The target is a GH15-like domain-containing protein from Chloroflexota, possibly just one domain of it: MRTQIKADVMKNGYSQERKAFVQSYGSKKLDASNLMLPLVGFIPATNPKMKSTIRAIQRELTSPQGYVYRYKDFDDGLDGAEGTFTICTFWLADNLIMLGEMEEARKLYDLTVSCANDLGLFSEQIEPGTGEMLGNFPQAFSHLALINTAVQLQRAAKTTQPPPTPA

The starting design is a 64-residue minibinder: QFARNIGFDTPVLLRRVDETLPLVDQQIRRARRSGGPDSPERIFELRAIRDRLEEIRAYLRANQ

Computed backbone of the complex, before any changes:
Amino acid sequence: MRTQIKADVMKNGYSQERKAFVQSYGSKKLDASNLMLPLVGFIPATNPKMKSTIRAIQRELTSPQGYVYRYKDFDDGLDGAEGTFTICTFWLADNLIMLGEMEEARKLYDLTVSCANDLGLFSEQIEPGTGEMLGNFPQAFSHLALINTAVQLQRAAKTTQPPPTPA
Amino acid sequence: QFARNIGFDTPVLLRRVDETLPLVDQQIRRARRSGGPDSPERIFELRAIRDRLEEIRAYLRANQ
């Protein structure tokens, strides 16, 4: 049963045109939530389809500063109020750690941590040009993601033993 | 840069967990008081976060 579900996602959740896992079956839209796939143990970050997905997200869903959008709406461009997602930026850092790209992962971690307020609290979203906090605040998911990424960085600095599963 | 973002040290990570747990507990209490249609799902998600934070804390303490 689990093997059949995995085969279905690998076949139908991956777009050959985009060379990436996509928002839904049949879609051509990238979604940064697919960065969770290695985190939950579905597929290794080093798998060619997953690595290609990570690179597509880096190219197409990352602001110039390095913050990560969950997705971009290309219908009419009226979703300009949605910022980058704090949790998605930490998810990208997690994937970079799993790929052994420690310097880039550390840069994303440091960038994202710098967006906390004076009390160390994080928002759901960050406006990429200003650093302004948007969405839910404070957001428990953002704080968990920070702590999980920090643990992975710590473990990578000490040993090759895998970090605790985030889910 | 003055914000100790280098906080990979176990004592710093334990402090972050200990500071985050009350935030989660406060949000659970708010969701219970509100009683809106999304409250059961919200509370479930917050409890999962709390459980994960406690697992991380146990891991960090064992590796201190």
């Amino acid at each position: 049963m689990r093997t059949q579900i995995k085969a279905d996602v690998m076949k139908n959740g991956y777009s050959q045109e985009r060379k990436a896992f996509v928002q839904s079956y049949g879609s051509k839209k990238l979604d940064a939530s697919n960065l969770m796939l290695p985190l939950v143990g579905f597929i290794p970050a080093t798998n060619p389809k997953m690595k290609s997905t990570i690179r597509a997200i880096q190219r197409e869903l990352t602001s110039p500063q390095g913050y990560v959008y969950r997705y971009k709406d290309f219908d009419d461009g009226l979703d300009g109020a949605e910022g980058t997602f704090t949790i998605c930026t930490f998810w990208l850092a997690d994937n970079l750690i799993m790929l052994g790209e420690m310097e880039e992962a550390r840069k994303l971690y440091d960038l994202t941590v710098s967006c906390a307020n004076d009390l160390g609290l994080f928002s759901e979203q960050i406006e990429p040009g200003t650093g302004e906090m948007l969405g839910n605040f404070p957001q428990a998911f953002s704080h968990l993601a920070l702590i999980n990424t920090a643990v992975q960085l710590q473990r990578a600095a000490k040993t090759t033993q895998p970090p605790p599963t985030p889910a | 840069q003055f914000a100790r973002n280098i906080g990979f040290d176990t004592p710093v990570l334990l402090r972050r967990v200990d500071e985050t747990l009350p935030l989660v507990d406060q949000q659970i209490r708010r969701a219970r008081r509100s009683g809106g249609p999304d409250s059961p799902e919200r509370i479930f998600e917050l409890r999962a976060i709390r459980d994960r934070l406690e697992e991380i804390r146990a891991y960090l303490r064992a590796n201190q």

The site is a largely helical surface with a hydrophobic middle, formed by target residues F141, L144, I147, A150 and V151, and polar neighbors such as H143, N148, Q154 and R155. The binder lays two helices across it, while its N-terminal loop places F8 beside the target's R106 and Y109. Below, residues numbered up to 64 are the binder's, and all higher numbers are the target's.

Every structure and binding outcome here is a computed prediction, with no assay behind it. Each mutant is built from the best design so far and compared with it, and its mutations are carried forward only if it comes out ahead.

## Mutant 1

The binder is altered by G7E, F8L, R52Y and Y59R, and its predicted grip on the target loosens. In helix 2, Y59 lies against V151 and hydrogen-bonds to R155. Arginine gives up both contacts and puts a positive charge near R155, a likely source of repulsion. In the loop, L8 no longer reaches R106 and E7 finds no steady partner. Y52 preserves the contacts with L144 and N148.

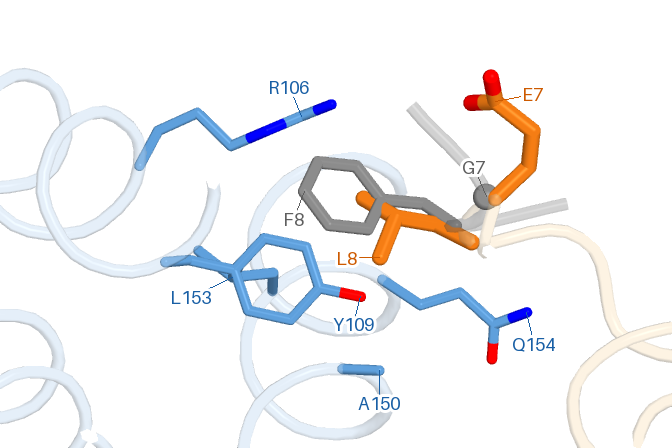
F8L and G7E near target R106, Y109, A150, L153 and Q154, with old side chains gray, new ones orange and target residues blue. In every panel, a dashed line is a polar contact in that particular model; the text follows the consensus of the predictions, so the two can differ.

## Mutant 2

With I56M and N63W introduced, predicted affinity falls sharply. Both sit in helix 2, where I56 rests on I147 and N63 only grazes K158. The mutant has no reliable placement on the target, so its contacts cannot be read. Flexible methionine may fit I147 less well than branched isoleucine, or tryptophan may be too bulky at the edge.

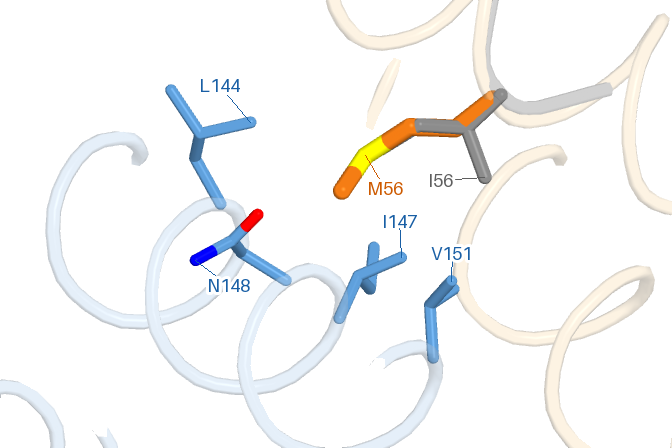
I56M beside target L144, I147, N148 and V151.

## Mutant 3

L13F and R16E on the binder: predicted binding is down. In helix 1, L13 nestles against A150, V151 and Q154, while R16 lies along L146 and I147. The new binding mode is uncertain, but a rigid ring could crowd the first spot, and glutamate brings a shorter, negatively charged side chain to the hydrophobic second.

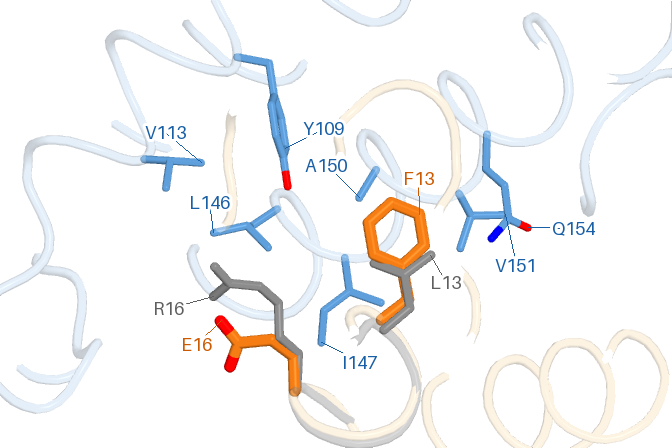
L13F and R16E, overlaid on the earlier pose, near target L146, I147, A150, V151 and Q154.

## Mutant 4

Once N5H and L60G are in place, the binder is predicted to hold the target far more loosely. The original residues make only glancing contact, N5 with D110 and L60 with V151 and Q154, and no trustworthy complex emerges. Contacts explain little here, though glycine often destabilizes helices and may weaken helix 2.

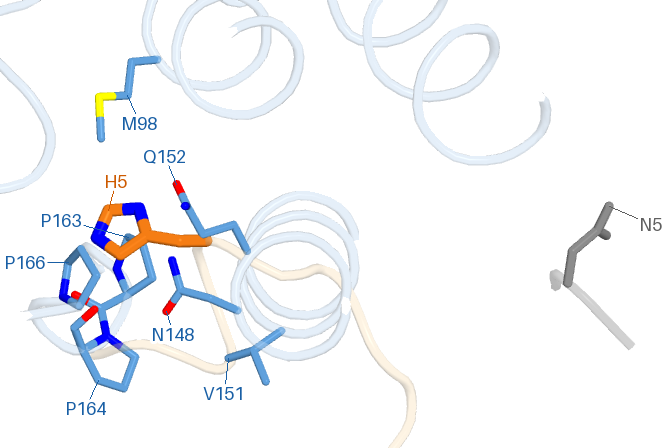
N5H, overlaid on the earlier pose, with target M98, N148, V151 and Q152.

## Mutant 5

With T10N, R16Y, L23F and Q27M, computed binding comes out much weaker. All four lie along helix 1. Beforehand, T10 hydrogen-bonds to Q154 and Q27 to the backbone of P138, a bond methionine's side chain cannot make. Aromatic rings also replace R16, against L146 and I147, and L23, against L121. With the placement unresolved, no single cause stands out.

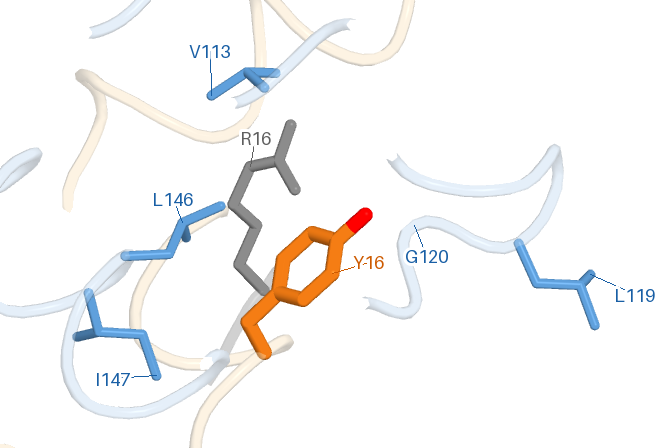
R16Y among target V113, L119, G120, L146 and I147.

## Mutant 6

For the V17M and T20Q mutant, we'd expect much weaker binding. V17 touches I147 and T20 touches H143, both with short, branched side chains. Their longer replacements may leave helix 1 too little room to sit close, though the modelled complex is too uncertain to confirm it.

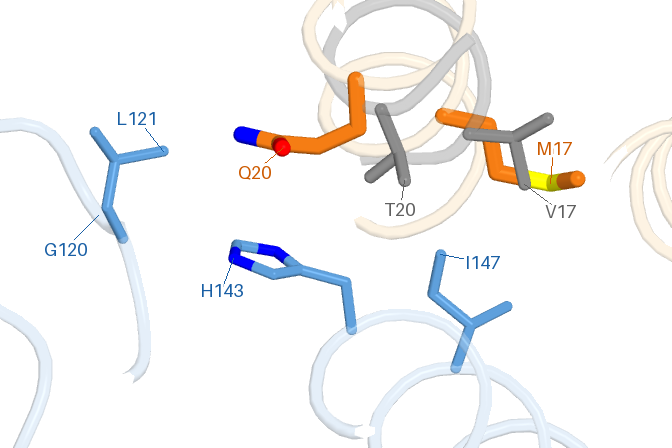
T20Q and V17M, overlaid on the earlier pose, near target L121, H143 and I147.

## Mutant 7

The binder takes on G7N, F8Y, Q27E and Y59V, and its modelled grip slackens. N7 gains a backbone hydrogen bond to Y109, and E27 bonds to the backbone of A140 in place of P138. But Y8 loses contact with R106 and Y109, and little V59 leaves V151 and only brushes R155. The lost packing plausibly outweighs the polar gain.

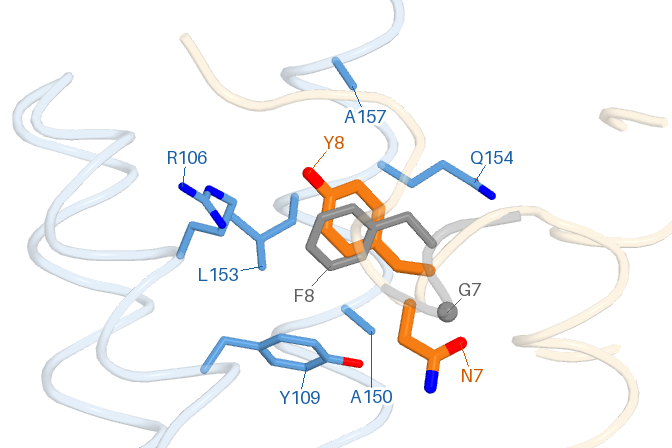
F8Y and G7N near target R106, Y109, A150, L153 and Q154.

## Mutant 8

With N5D, V17A, R52T and L53M introduced, predicted affinity drops steeply, and the binder has no dependable position. N5 is peripheral, but V17 covers I147, R52 and L53 cover L144, and R52 also hydrogen-bonds to N148. Shortening residues 17 and 52 probably leaves this hydrophobic middle poorly covered.

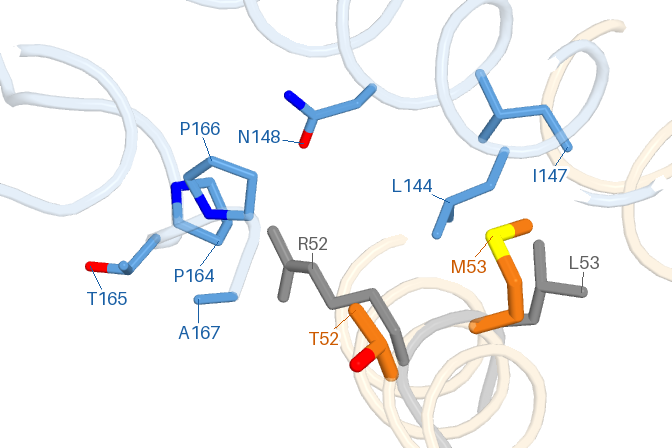
R52T and L53M, overlaid on the earlier pose, near target L144, I147 and N148.

## Mutant 9

L13Q and E45R on the binder: predicted binding is far down. Glutamine puts a polar amide where leucine meets A150 and V151, which is likely costly. E45R reverses a charge in helix 2 that only skims F141. The prediction settles on no clear arrangement, so either could contribute.

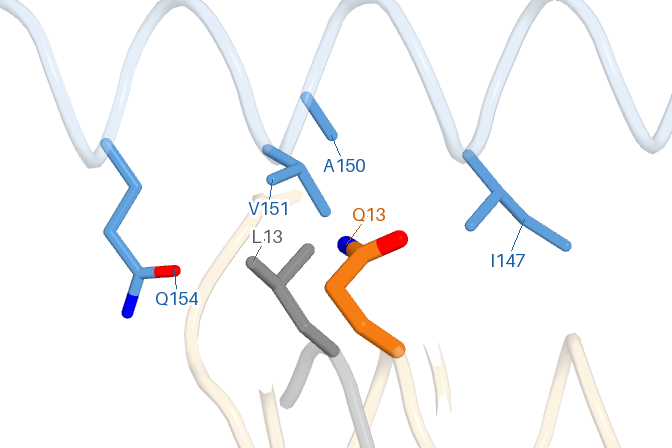
L13Q facing target I147, A150, V151 and Q154.

## Mutant 10

Once I6F and I49M are adopted, the binder is predicted to hold the target far more tightly. In the loop, I6 makes only a passing contact with R106. F6 instead settles among Y109, V113, A116, F122 and L146, a hydrophobic pocket well suited to an aromatic ring, and makes a backbone hydrogen bond to Y109. Nearby, A3 now meets L119 and R4 meets D118, while T20 in helix 1 gains I147.

In helix 2, M49 touches A140, F141 and L144, just as isoleucine does. The contacts point toward F6 as the source of the gain, but the mutations are not tested separately. Both carry forward in the new best design so far.

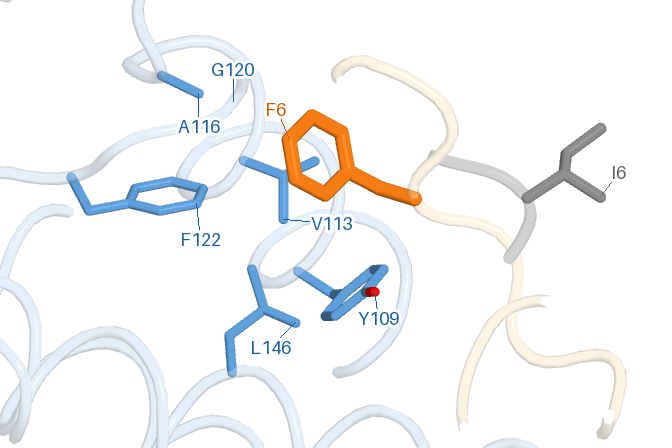
I6F, with the old binder overlaid on the new pose, among target Y109, V113, A116, F122 and L146.

## Mutant 11

With L23E and E54L, computed binding comes out weaker. L23, which now leans on H143, gives way to a glutamate that touches A140 instead. T20 loses I147, although R16 gains a hydrogen bond to the backbone of G120. Position 54 has no lasting target contact either way, so the charge at 23 is the likelier cause.

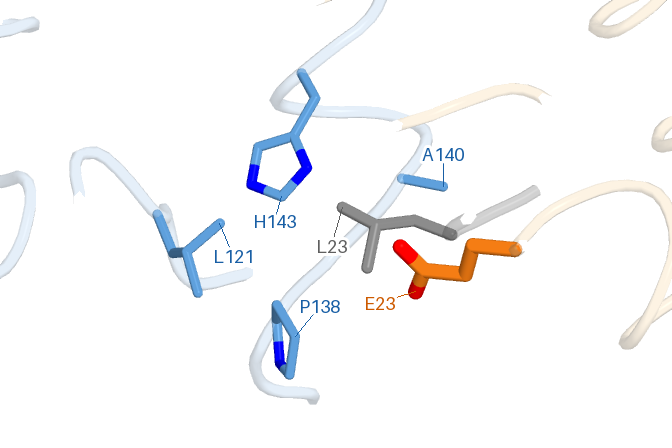
L23E near target L121, P138, A140 and H143.

## Mutant 12

For the F8M and L23E mutant, we'd expect much weaker binding. M8 keeps A150, L153 and Q154 but lets go of R106, and R4 slips off D118. E23 again touches A140, this time also hydrogen-bonding to H143. L23E has now featured in two setbacks, hinting that a polar bond is a poor substitute for leucine's packing.

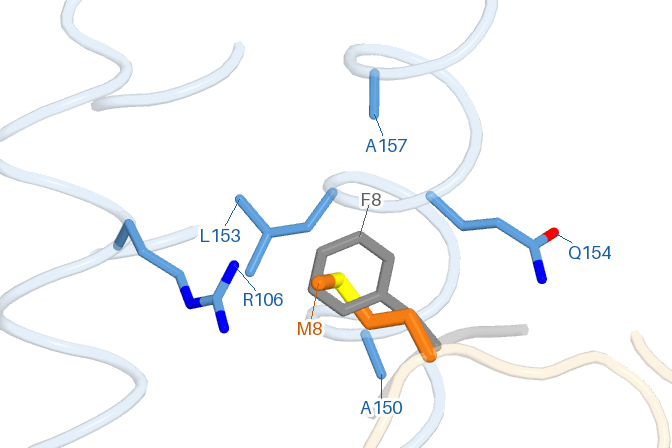
F8M beside target R106, A150, L153 and Q154.

## Mutant 13

The binder is changed by F6H, T10V, L23V and M49Q, and its predicted hold weakens greatly. Polar side chains replace F6 in its hydrophobic pocket and M49 against F141 and L144. Valine cannot make T10's side-chain hydrogen bond to Q154, and has less reach than L23 toward H143. Any of these could matter, since no credible docking remains to inspect.

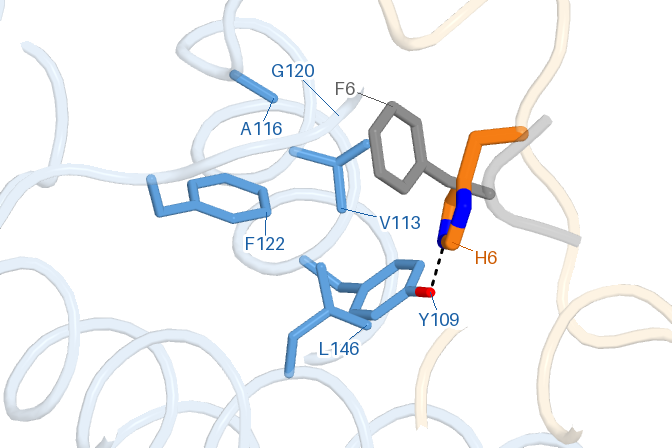
F6H among target Y109, V113, A116, F122 and L146.

## Mutant 14

With A3D, R4E, F8M and E41R introduced, predicted affinity plunges and the binder's position becomes unclear. Beforehand, A3 touches L119, while R4 lies against D118 and hydrogen-bonds to the backbone of N117. Putting acids beside the negative D118 may repel the loop. F8M also changes the residue against A150 and L153, whereas E41 has no steady partner to lose.

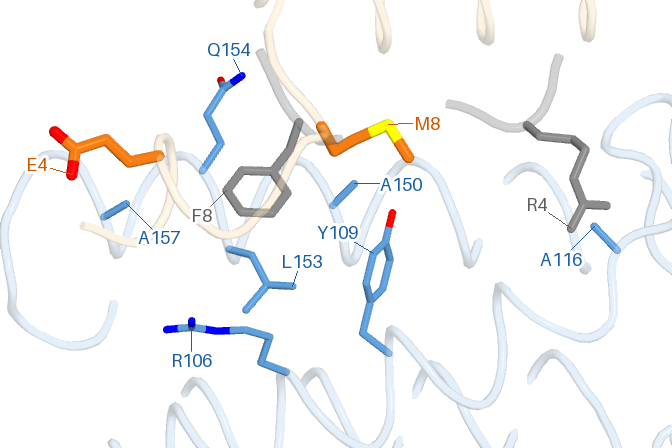
F8M and R4E with target R106, Y109, A116, A150, L153 and Q154.

## Mutant 15

F8M, Q27E, R42K and N63Q on the binder: predicted binding is up. Q63, one methylene longer than asparagine, turns a faint contact with K158 into hydrogen bonds to both Q154 and K158. M8 trades packing against Q154 for Y109, keeping R106, A150, L153 and the backbone bond to Q154. E27 bonds to the backbone of A140 in place of P138, and position 42 stays off the target.

F8M and Q27E have also appeared in weaker mutants, so their value may depend on their company. Q63 is an appealing explanation, but is not isolated. All four carry forward in the new best design so far.

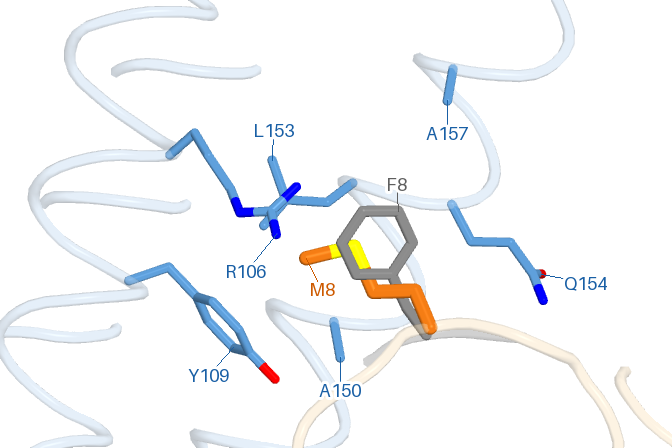
F8M against target R106, Y109, A150, L153 and Q154.

## Mutant 16

Once G7P and P22A are made, the binder is expected to bind far more loosely. Neither position holds the target before or after, yet A3 leaves L119 and R4 loses its hydrogen bonds to the backbone of A116 and N117. Rigid proline may deny the loop a shape that glycine allows between F6 and M8, though P22A could also alter helix 1.

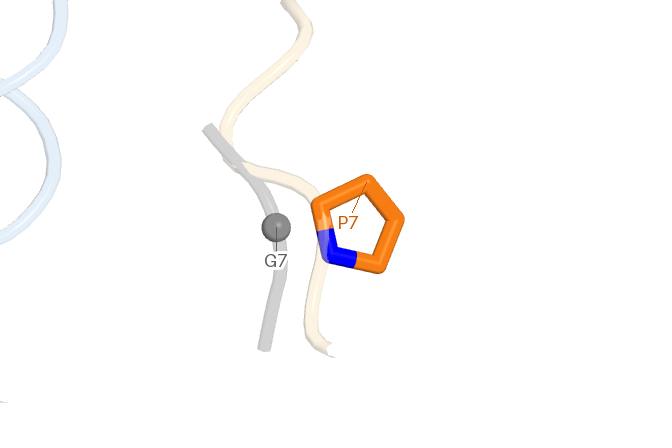
G7P, with no target residue close enough to be drawn.

## Mutant 17

With R4A, F6Y, M8F and T20A, computed binding comes out much weaker. A4 loses all of arginine's contacts with A116, N117 and D118. Y6 keeps its backbone bond but no longer packs against Y109 or A116, perhaps because the pocket accommodates its hydroxyl poorly. F8 exchanges Y109 for Q154, and A20 scarcely reaches H143 and I147. Both the loop and helix 1 lose support.

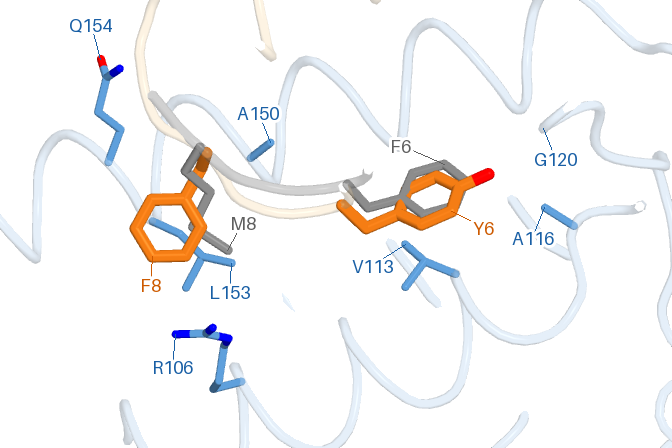
F6Y and M8F near target R106, V113, A116, A150, L153 and Q154.

## Mutant 18

For the A3V, F6P, L23M and E45I mutant, we'd expect much weaker binding. P6 abandons the pocket, V3 loses L119, and the backbone-directed hydrogen bonds from R4 and E27 disappear. M23 adds contacts with P138 and A140, and I45 settles against F141, but these gains apparently cannot make up for a detached loop.

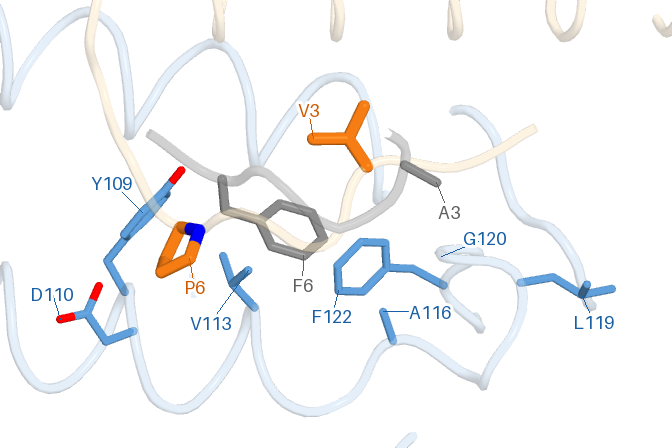
F6P and A3V near target Y109, V113, A116, L119 and F122.

## Mutant 19

The binder is altered by M8I, R16L, E27N and E45F, and its predicted grip loosens greatly as it shifts on the target. I8 retains only the backbone bond to Q154, while A3 loses L119 and R4 its bonds to A116 and N117. N27 moves from A140 to L134 and F137, L16 adds H143, and F45 finds no stable partner. T20 and L46 gain contacts too, but the shift seems to come at the loop's expense.

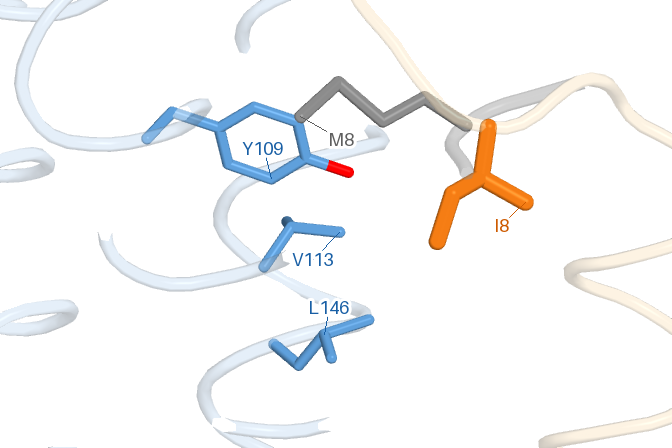
M8I, with the old binder overlaid on the new pose, near target Y109, V113 and L146.

## What the target wants

The best design overall is mutant 15, carrying I6F, F8M, Q27E, R42K, I49M and N63Q. It is predicted to bind far better than the start, with a confidently modelled interface.

Its sequence is: QFARNFGMDTPVLLRRVDETLPLVDQEIRRARRSGGPDSPEKIFELRAMRDRLEEIRAYLRAQQ

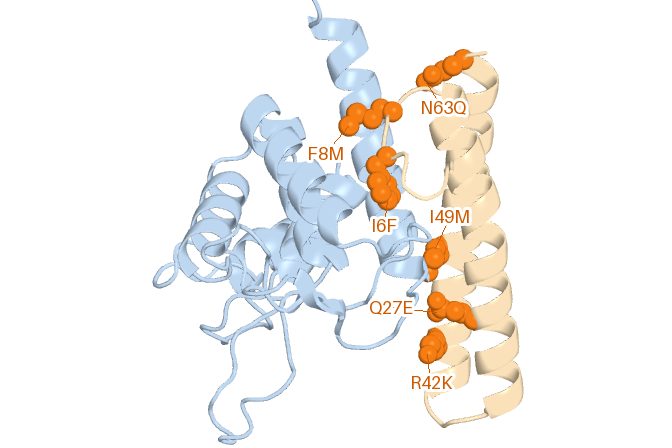
The final complex, with the target pale blue, the binder pale orange and side chains that differ from the start as orange spheres.

The predictions favor a well-anchored N-terminal loop. That means phenylalanine at 6 for the pocket around V113, F122 and L146, methionine or phenylalanine at 8 against A150 and L153, and glycine between them. Alanine at 3 and arginine at 4 hold the target's loop from A116 to L119.

On the helices, they favor moderately sized hydrophobic residues over L144, I147 and V151: L13, V17, M49, L53 and I56. Compact T20 and nonpolar L23 cover H143, the long side chains of R16 and R52 lie along I147 and L144, and Y59 spans V151 and R155. Hydrogen bonds line the rim, from T10 to Q154, E27 to A140, R52 to N148, and Q63 to Q154 and K158.

Every mutant changes several residues, so individual preferences remain inferences. With that caution, the predictions argue against proline at 6 or 7, acids near D118 or at 23, positive charge beside R155, polar replacements at 6, 13 or 49, and added contacts along the helices that cost the loop its hold.